Designing a nanobody against a bacterial DUF1093 domain-containing protein

The target is a bacterial DUF1093 domain-containing protein, or possibly one domain of it: MAYSYTNSKGNTYYLHKKDTQLKNGRTQTIYFFAKTVRDDDSLDSVPAGYQVSESKNGLPVLKKAAG

The starting nanobody, numbered sequentially along its chain, is: QVQLVESGGGLVQAGGSLRLSCAVSGRTFSVKNVGWFRQAPGKEREFVATIWLSDDDTLYADSVKGRFTISRDTAKNMVFLQMNSLKIEDTALYYCAVNWFARVAVVDSADIYAYWGQGTQVTVSS

Predicted structure:
């Protein structure tokens, strides 16, 4: 079941993960929130070391946890 | 393809203000957000703030929220960081950087930024 976050404006987003190549050829894991679930890319939980926050306009983001 | 030039750094007393500028040039149509990072000697590079260019949405590190404001001038492809109520711990080399991945949730990680400026030094004295 995909992790969901409902922002302060009532919009629900689902967390996804995808590996992608950067311009330098390195593979980078990218996390993203989308309003629909893509089963192949969805995550059940927030990755360790991150917490969910919101941008000024309510976009969910992952921030590194305070350390 | 994209060039970034920071300016506006300098020496300032604690409690003072500085305004940093980031001039973004080249093939800028792919840029999704512009972020500011800083690195003090002996420390890891730290996220400061970002602005999304599509709607001017913003995000700030907790350590600077309420004191720093990120903004931009669309006509000039300039992004600004207004730094108020400066503290000694704000002393660092400040970098701007661009990310071109849409919908990236982790914007406070340096690893997702494709192009970086050379940095501008901010030094806060007591």
């Amino acid at each position: 079941m995909a992790y969901s976050y409902t922002n302060s404006k009532g919009n629900t987003y689902y967390l996804h993960k995808k590996d992608t190549q950067l311009k330098n050829g390195r593979t980078q894991t990218i996390y993203f929130f989308a309003k629909t679930v893509r089963d192949d890319d969805s995550l059940d939980s927030v990755p360790a070391g991150y917490q969910v926050s919101e941008s000024k306009n309510g976009l969910p983001v992952l921030k590194k946890a305070a350390g | 393809q994209v060039q970034l030039v920071e300016s506006g750094g300098g020496l300032v007393q604690a409690g003072g203000s500085l305004r940093l500028s980031c001039a973004v040039s080249g093939r800028t149509f792919s840029v999704k957000n512009v972020g500011w990072f800083r690195q003090a000697p002996g420390k890891e590079r730290e996220f400061v703030a970002t602005i999304w260019l599509s709607d001017d949405d913003t995000l700030y590190a907790d350590s600077v929220k309420g004191r720093f404001t990120i903004s931009r001038d669309t006509a000039k492809n300039m992004v600004f960081l207004q730094m108020n109520s400066l503290k000694i711990e704000d002393t660092a080399l400040y970098y701007c950087a661009v990310n071109w991945f849409a919908r990236v949730a982790v914007v406070d990680s340096a690893d997702i930024y494709a192009y970086w400026g050379q940095g501008t030094q901010v030094t806060v004295s007591s």

All structures and outcomes here are computed, so every verdict on binding is a prediction and none is a measurement.

What happens with phenylalanine in place of Leu59, in the binder's CDR2 loop? Predicted binding is stronger. Leucine packs against the target's Val61 and Lys63, and the ring keeps both while also reaching Ser53 and Glu54, probably because its broad face covers more of these strands. The binder's Arg103 also gains a hydrogen bond to the target's Ser55. This variant becomes the baseline, the best design so far, on which further changes are made.

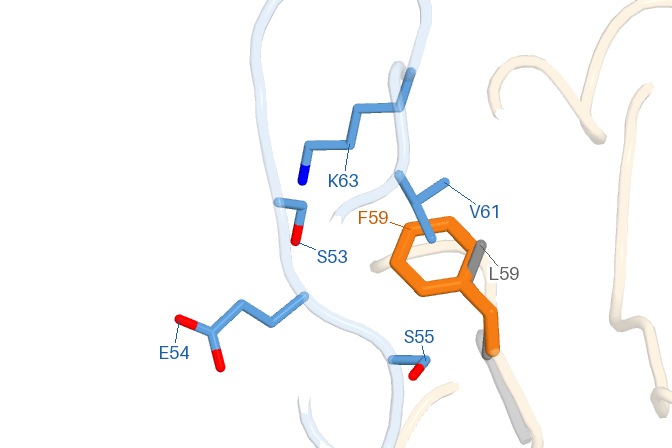
Phenylalanine in place of Leu59, with the old side chain gray, the new one orange, and the target's Ser53, Glu54, Ser55, Val61 and Lys63 blue. Only one of the repeated predictions is pictured each time, with dashes for its possible hydrogen bonds; the text goes by what most predictions agree on, which may be fewer bonds.

How does the binder fare with serine in place of Asp108 and aspartate in place of Ser109, both in CDR3? Predicted binding is essentially unchanged. Asp108 lies against the target's Lys63 and Lys64 and hydrogen-bonds to the Lys64 backbone, whereas serine only grazes Leu62. Ser109 has no lasting contact, and its replacement just brushes the target's Gln28. The lost contacts seem dispensable, unless the two changes offset each other. Neither is kept.

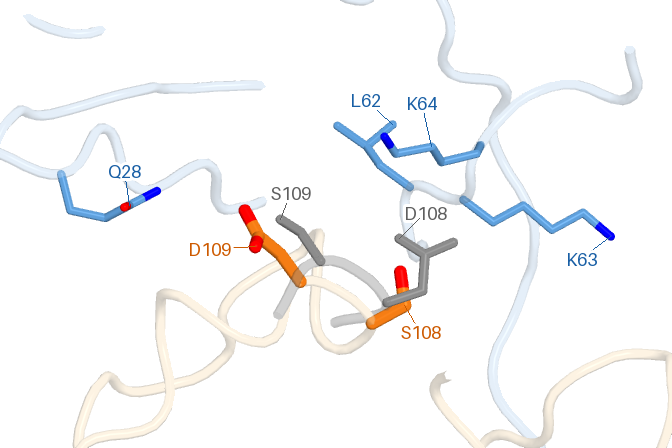
Serine in place of Asp108 and aspartate in place of Ser109, with the target's Gln28, Leu62, Lys63 and Lys64.

What if aspartate in place of Ser109 comes with threonine in place of Val106, also in CDR3? Predicted affinity rises. Threonine has much the same shape as valine, with a hydroxyl for one methyl, and meets the same target residues, Tyr31, Tyr50 and Leu62. Asp109 skims the target's Gln28 and Tyr50, while the binder's Trp100 leaves Lys23 and Arg103 loses its bond to Ser55. These contacts do not explain the gain, and neither change can be credited alone. Both enter the baseline.

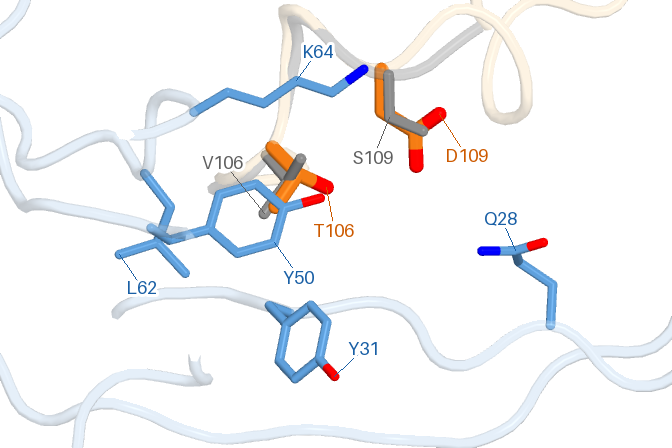
Threonine in place of Val106 and aspartate in place of Ser109, with the target's Gln28, Tyr31, Tyr50, Leu62 and Lys64.

What does proline in place of Tyr115, near the end of CDR3, do? It is predicted to strengthen binding. Tyrosine only brushes the target's Lys23 and proline makes no regular contact, but the binder's Val107 now rests on the target's Val61. Proline restricts the backbone, so it may help indirectly by shaping the loop. It joins the baseline.

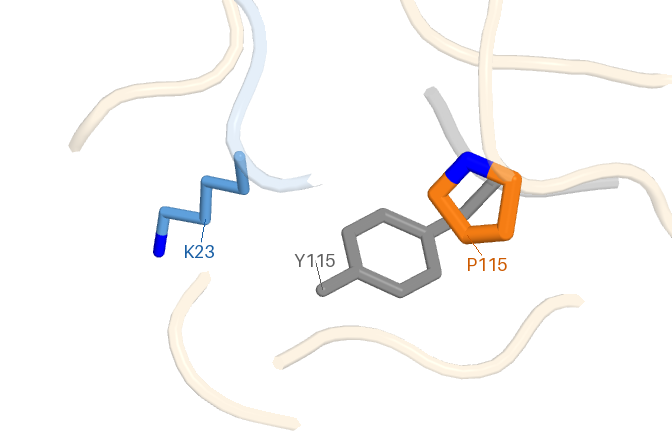
Proline in place of Tyr115, with the target's Lys23.

How about tyrosine in place of Asp108? Predicted affinity falls sharply. The ring spreads over the target's Tyr50, Leu62, Lys63 and Lys64, but the hydrogen bond to the Lys64 backbone goes, as does the contact between the binder's Val107 and the target's Val61. Since the serine variant loses that bond at no evident cost, bulk that disturbs the loop is the likelier cause. Asp108 stays.

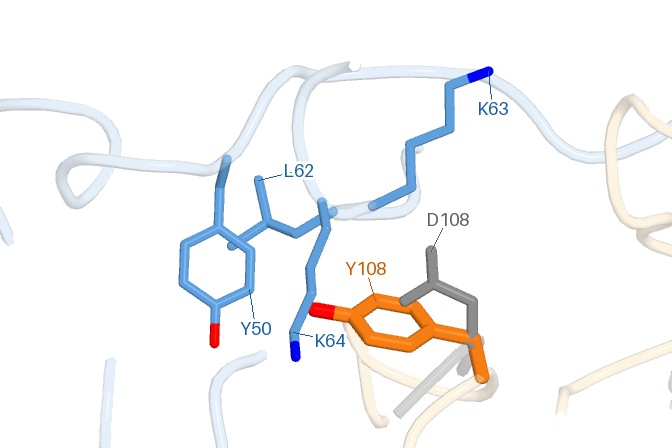
Tyrosine in place of Asp108, with the target's Tyr50, Leu62, Lys63 and Lys64.

What comes of glutamate in place of Asp111, in CDR3? Predicted binding is about the same. Aspartate hardly reaches the target's Gln28, while the longer glutamate forms a salt bridge with Arg26. Charge pairs exposed to water often yield little, which may be the case here. The baseline keeps Asp111.

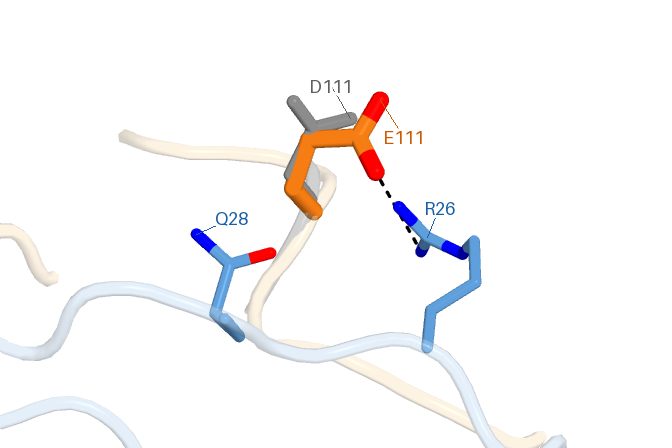
Glutamate in place of Asp111, with the target's Arg26 and Gln28.

And valine in place of Asp108? Predicted affinity holds steady. Valine still leans on the target's Lys63 but cannot make the side-chain hydrogen bond to the Lys64 backbone, and the binder's Asp109 picks up a bond to the target's Tyr50. Position 108 appears to care more about size than charge. The change is not adopted.

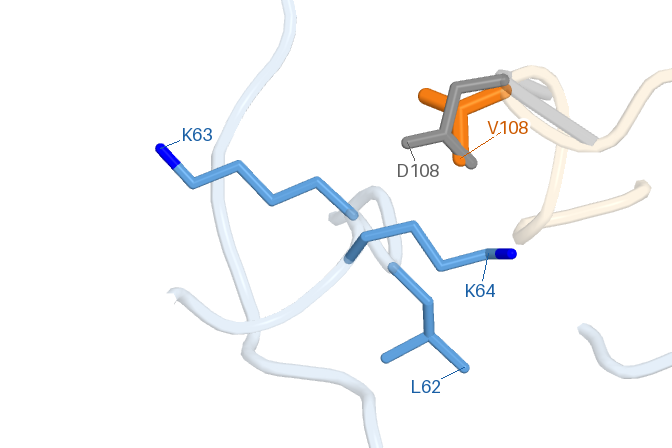
Valine in place of Asp108, with the target's Leu62, Lys63 and Lys64.

What is the effect of serine in place of Asp57, in CDR2? Predicted binding is far weaker. Aspartate hydrogen-bonds to the target's Ser55 and to the backbone of Lys56 and Asn57, and also packs against Asn57. With serine, the binder cannot be placed on the target with confidence, so its new contacts are unknown. A short, neutral hydroxyl probably cannot hold this loop as a carboxylate does. Asp57 remains.

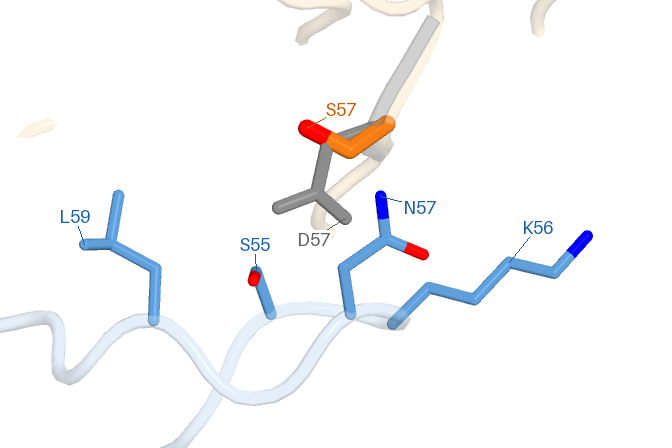
Serine in place of Asp57, with the variant laid onto the earlier design's pose beside the target's Ser55, Lys56, Asn57 and Leu59.

What happens on going back to serine in place of Asp109? Predicted binding is much as before. In the current baseline, Asp109 lies against the target's Lys64 and forms a salt bridge with it, while serine has no stable contact. The bridge thus seems to add little, which points to Thr106 as the likelier source of the earlier joint gain, though Pro115 has arrived since. The baseline retains Asp109.

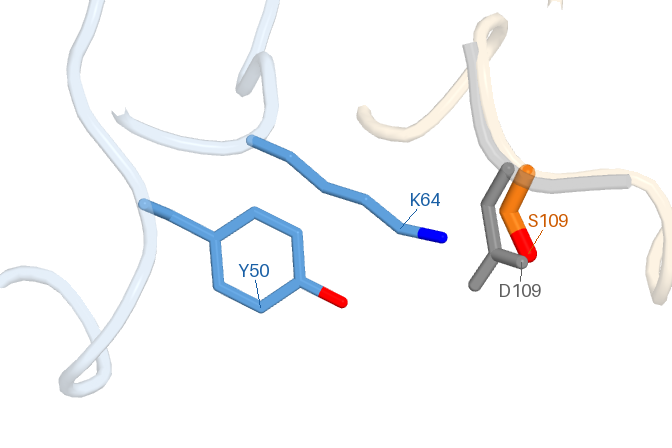
Serine in place of Asp109, with the target's Tyr50 and Lys64.

How does phenylalanine in place of Thr106 fare? It is expected to reduce affinity greatly. The ring meets the target's Tyr31, Tyr50 and Leu62, as threonine does, and extends to Pro47. Aromatic neighbors might seem to welcome it, but a site that takes valine and threonine may be too tight to seat a ring well. Thr106 is kept.

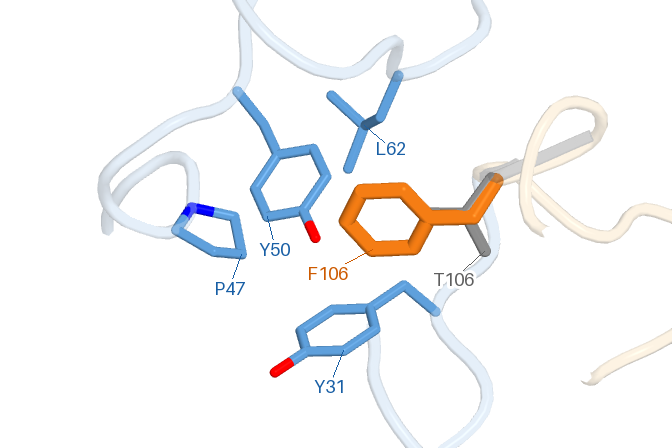
Phenylalanine in place of Thr106, with the target's Tyr31, Pro47, Tyr50 and Leu62.

What about glutamate in place of Asp57? Predicted affinity drops steeply. Glutamate still bonds to the target's Ser55 and the backbone of Lys56 and Asn57, and even adds a bond to Asn57. However, the binder's Trp52 comes off Ser55, and Thr58 loses its backbone hydrogen bond with Lys56. The extra methylene probably pushes CDR2 away, so this site appears to need aspartate's length as well as its carboxylate. The baseline is left as it is.

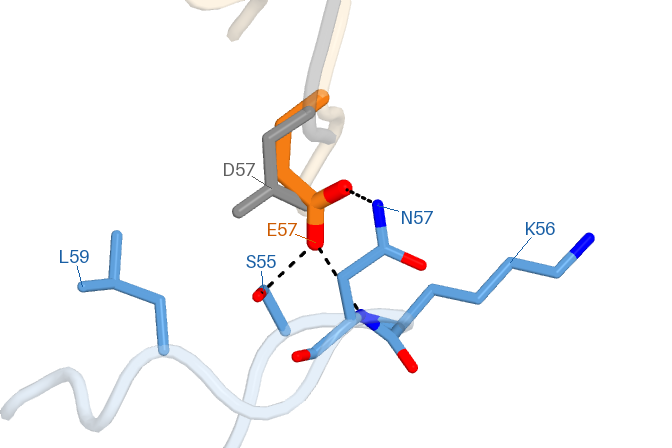
Glutamate in place of Asp57, with the target's Ser55, Lys56, Asn57 and Leu59.

What follows from phenylalanine in place of Arg103 together with isoleucine in place of Val104, both in CDR3? Predicted binding is much reduced, and the binder shifts on the target. Arg103 rests on the target's Phe32 and Val104 on Ile30. In the new pose, phenylalanine only skims Tyr31 and Leu62, and isoleucine sits on Val61. Both original contacts are gone, though the loss cannot be assigned to either change. Both are discarded.

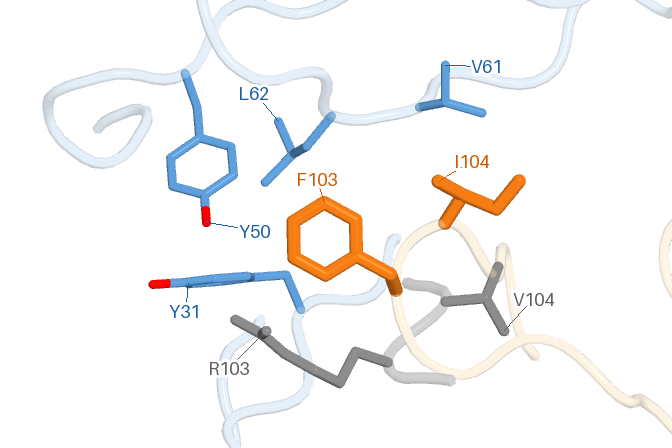
Phenylalanine in place of Arg103 and isoleucine in place of Val104, with the old binder laid onto the new pose beside the target's Tyr31, Tyr50, Val61 and Leu62.

What does a return to leucine in place of Phe59 bring? Predicted binding is weaker. Of the ring's target partners, Ser53, Glu54, Val61 and Lys63, leucine keeps only Val61, and the binder's Val107 also slips off Val61. This supports the idea that the ring's wider coverage matters, and Phe59 stays.

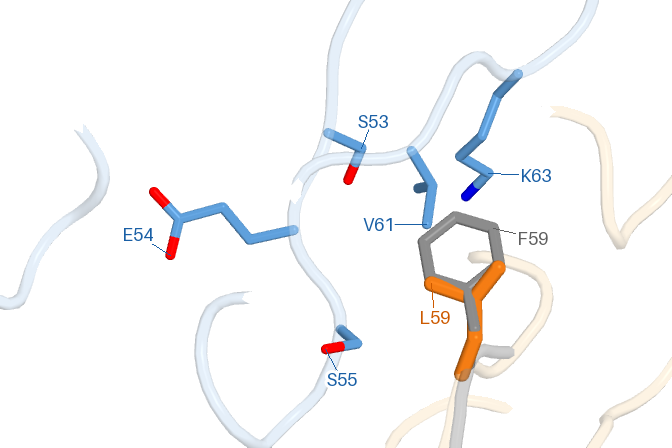
Leucine in place of Phe59, with the target's Ser53, Glu54, Ser55, Val61 and Lys63.

What if tyrosine in place of Thr58, in CDR2, is paired with leucine in place of Asp111? Predicted affinity is roughly level. Tyrosine keeps the backbone hydrogen bond with the target's Lys56, which needs no particular side chain, and adds packing against that lysine. Leucine lightly touches the target's Leu22 as well as Gln28, which aspartate already brushes. Both side chains seem peripheral, and neither change is carried forward.

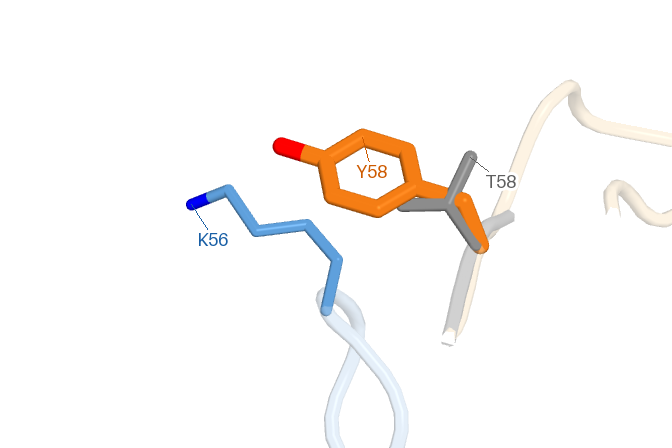
Tyrosine in place of Thr58, with the target's Lys56.

How does isoleucine in place of Arg103 do by itself? It is predicted to weaken binding severely. Isoleucine still contacts the target's Phe32, but the binder's Val107 loses Val61. Arginine's long, positively charged side chain may suit the aromatic ring or the loop's shape better than a hydrophobic one, which would also fit the phenylalanine variant, though the contacts leave the cause open. Arg103 is retained.

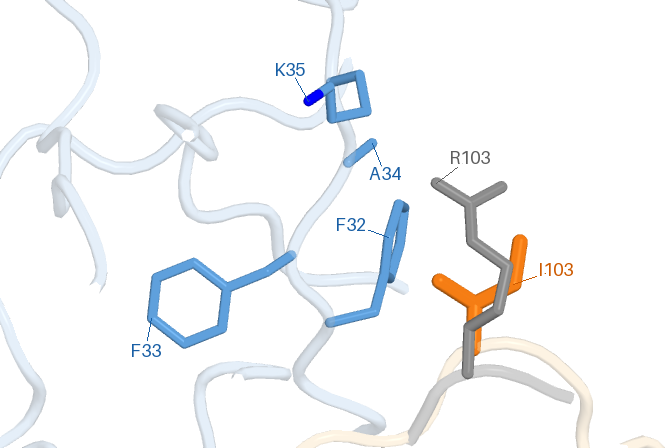
Isoleucine in place of Arg103, with the target's Phe32, Phe33, Ala34 and Lys35.

What results from arginine in place of Asp57 with glycine in place of Thr58? Predicted affinity falls a long way, and no reliable pose emerges. The original pair bonds to the target's loop from Ser55 to Asn57. Arginine donates hydrogen bonds where aspartate accepts them, and glycine may loosen the backbone. The effects cannot be separated, but the result agrees with the other replacements of Asp57. Neither change is kept.

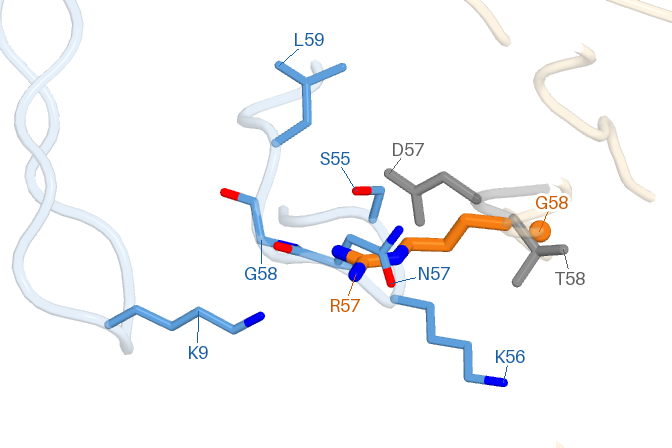
Arginine in place of Asp57 and glycine in place of Thr58, with the variant laid onto the earlier design's pose beside the target's Lys9, Ser55, Lys56, Asn57, Gly58 and Leu59.

What does threonine in place of Ile112, in CDR3, do? Predicted binding is reduced. Both side chains only graze the target's Gln28 and Ile30, and the binder's Asp108 gains packing on Lys64, so the contacts offer no clear reason. Isoleucine's larger hydrophobic side chain may support the loop itself. Ile112 stays.

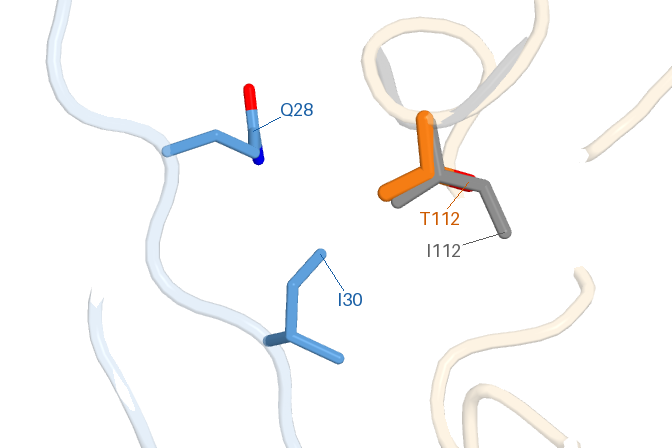
Threonine in place of Ile112, with the target's Gln28 and Ile30.

The best design overall carries Phe59, Thr106, Asp109 and Pro115. Its predicted binding is far stronger than that of the starting nanobody, and its modelled interface is moderately confident. Its sequence is: QVQLVESGGGLVQAGGSLRLSCAVSGRTFSVKNVGWFRQAPGKEREFVATIWLSDDDTFYADSVKGRFTISRDTAKNMVFLQMNSLKIEDTALYYCAVNWFARVATVDDADIYAPWGQGTQVTVSS

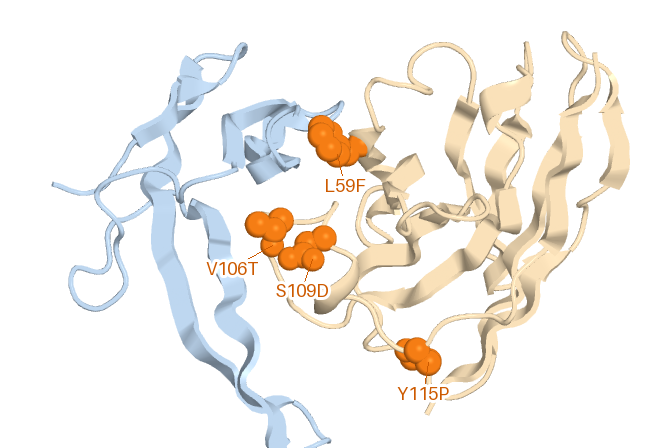
The whole final complex, with the target pale blue, the binder pale orange and the side chains that differ from the start as orange spheres.

What does this target want from a binder? In CDR2, the predictions favor aspartate at 57, bonded to the target's Ser55 to Asn57 loop, and phenylalanine over leucine at 59, covering Ser53, Glu54, Val61 and Lys63. In CDR3, they favor arginine at 103 against the target's Phe32, a compact side chain such as threonine at 106 among Tyr31, Tyr50 and Leu62, and a small one at 108. Isoleucine at 112 and proline at 115 are also preferred, perhaps for the loop's shape.

The modelled interface also rests on binder residues never varied alone: Trp52 on the target's Ser55, Leu59 and Val61; Asp62 paired with Lys63; Phe101 on Thr20, Leu22 and Ile30; Val104 on Ile30; Ala105 bonded backbone to backbone with Tyr31 and Leu62; and Val107 on Val61. Binder positions 58, 109 and 111 look tolerant, and the salt bridges at 109 and 111 bring no clear predicted gain. The predictions argue against replacing Asp57, even with glutamate, against hydrophobic substitutes for Arg103, and against aromatic rings at 106 or 108, even though those rings touch more of the target.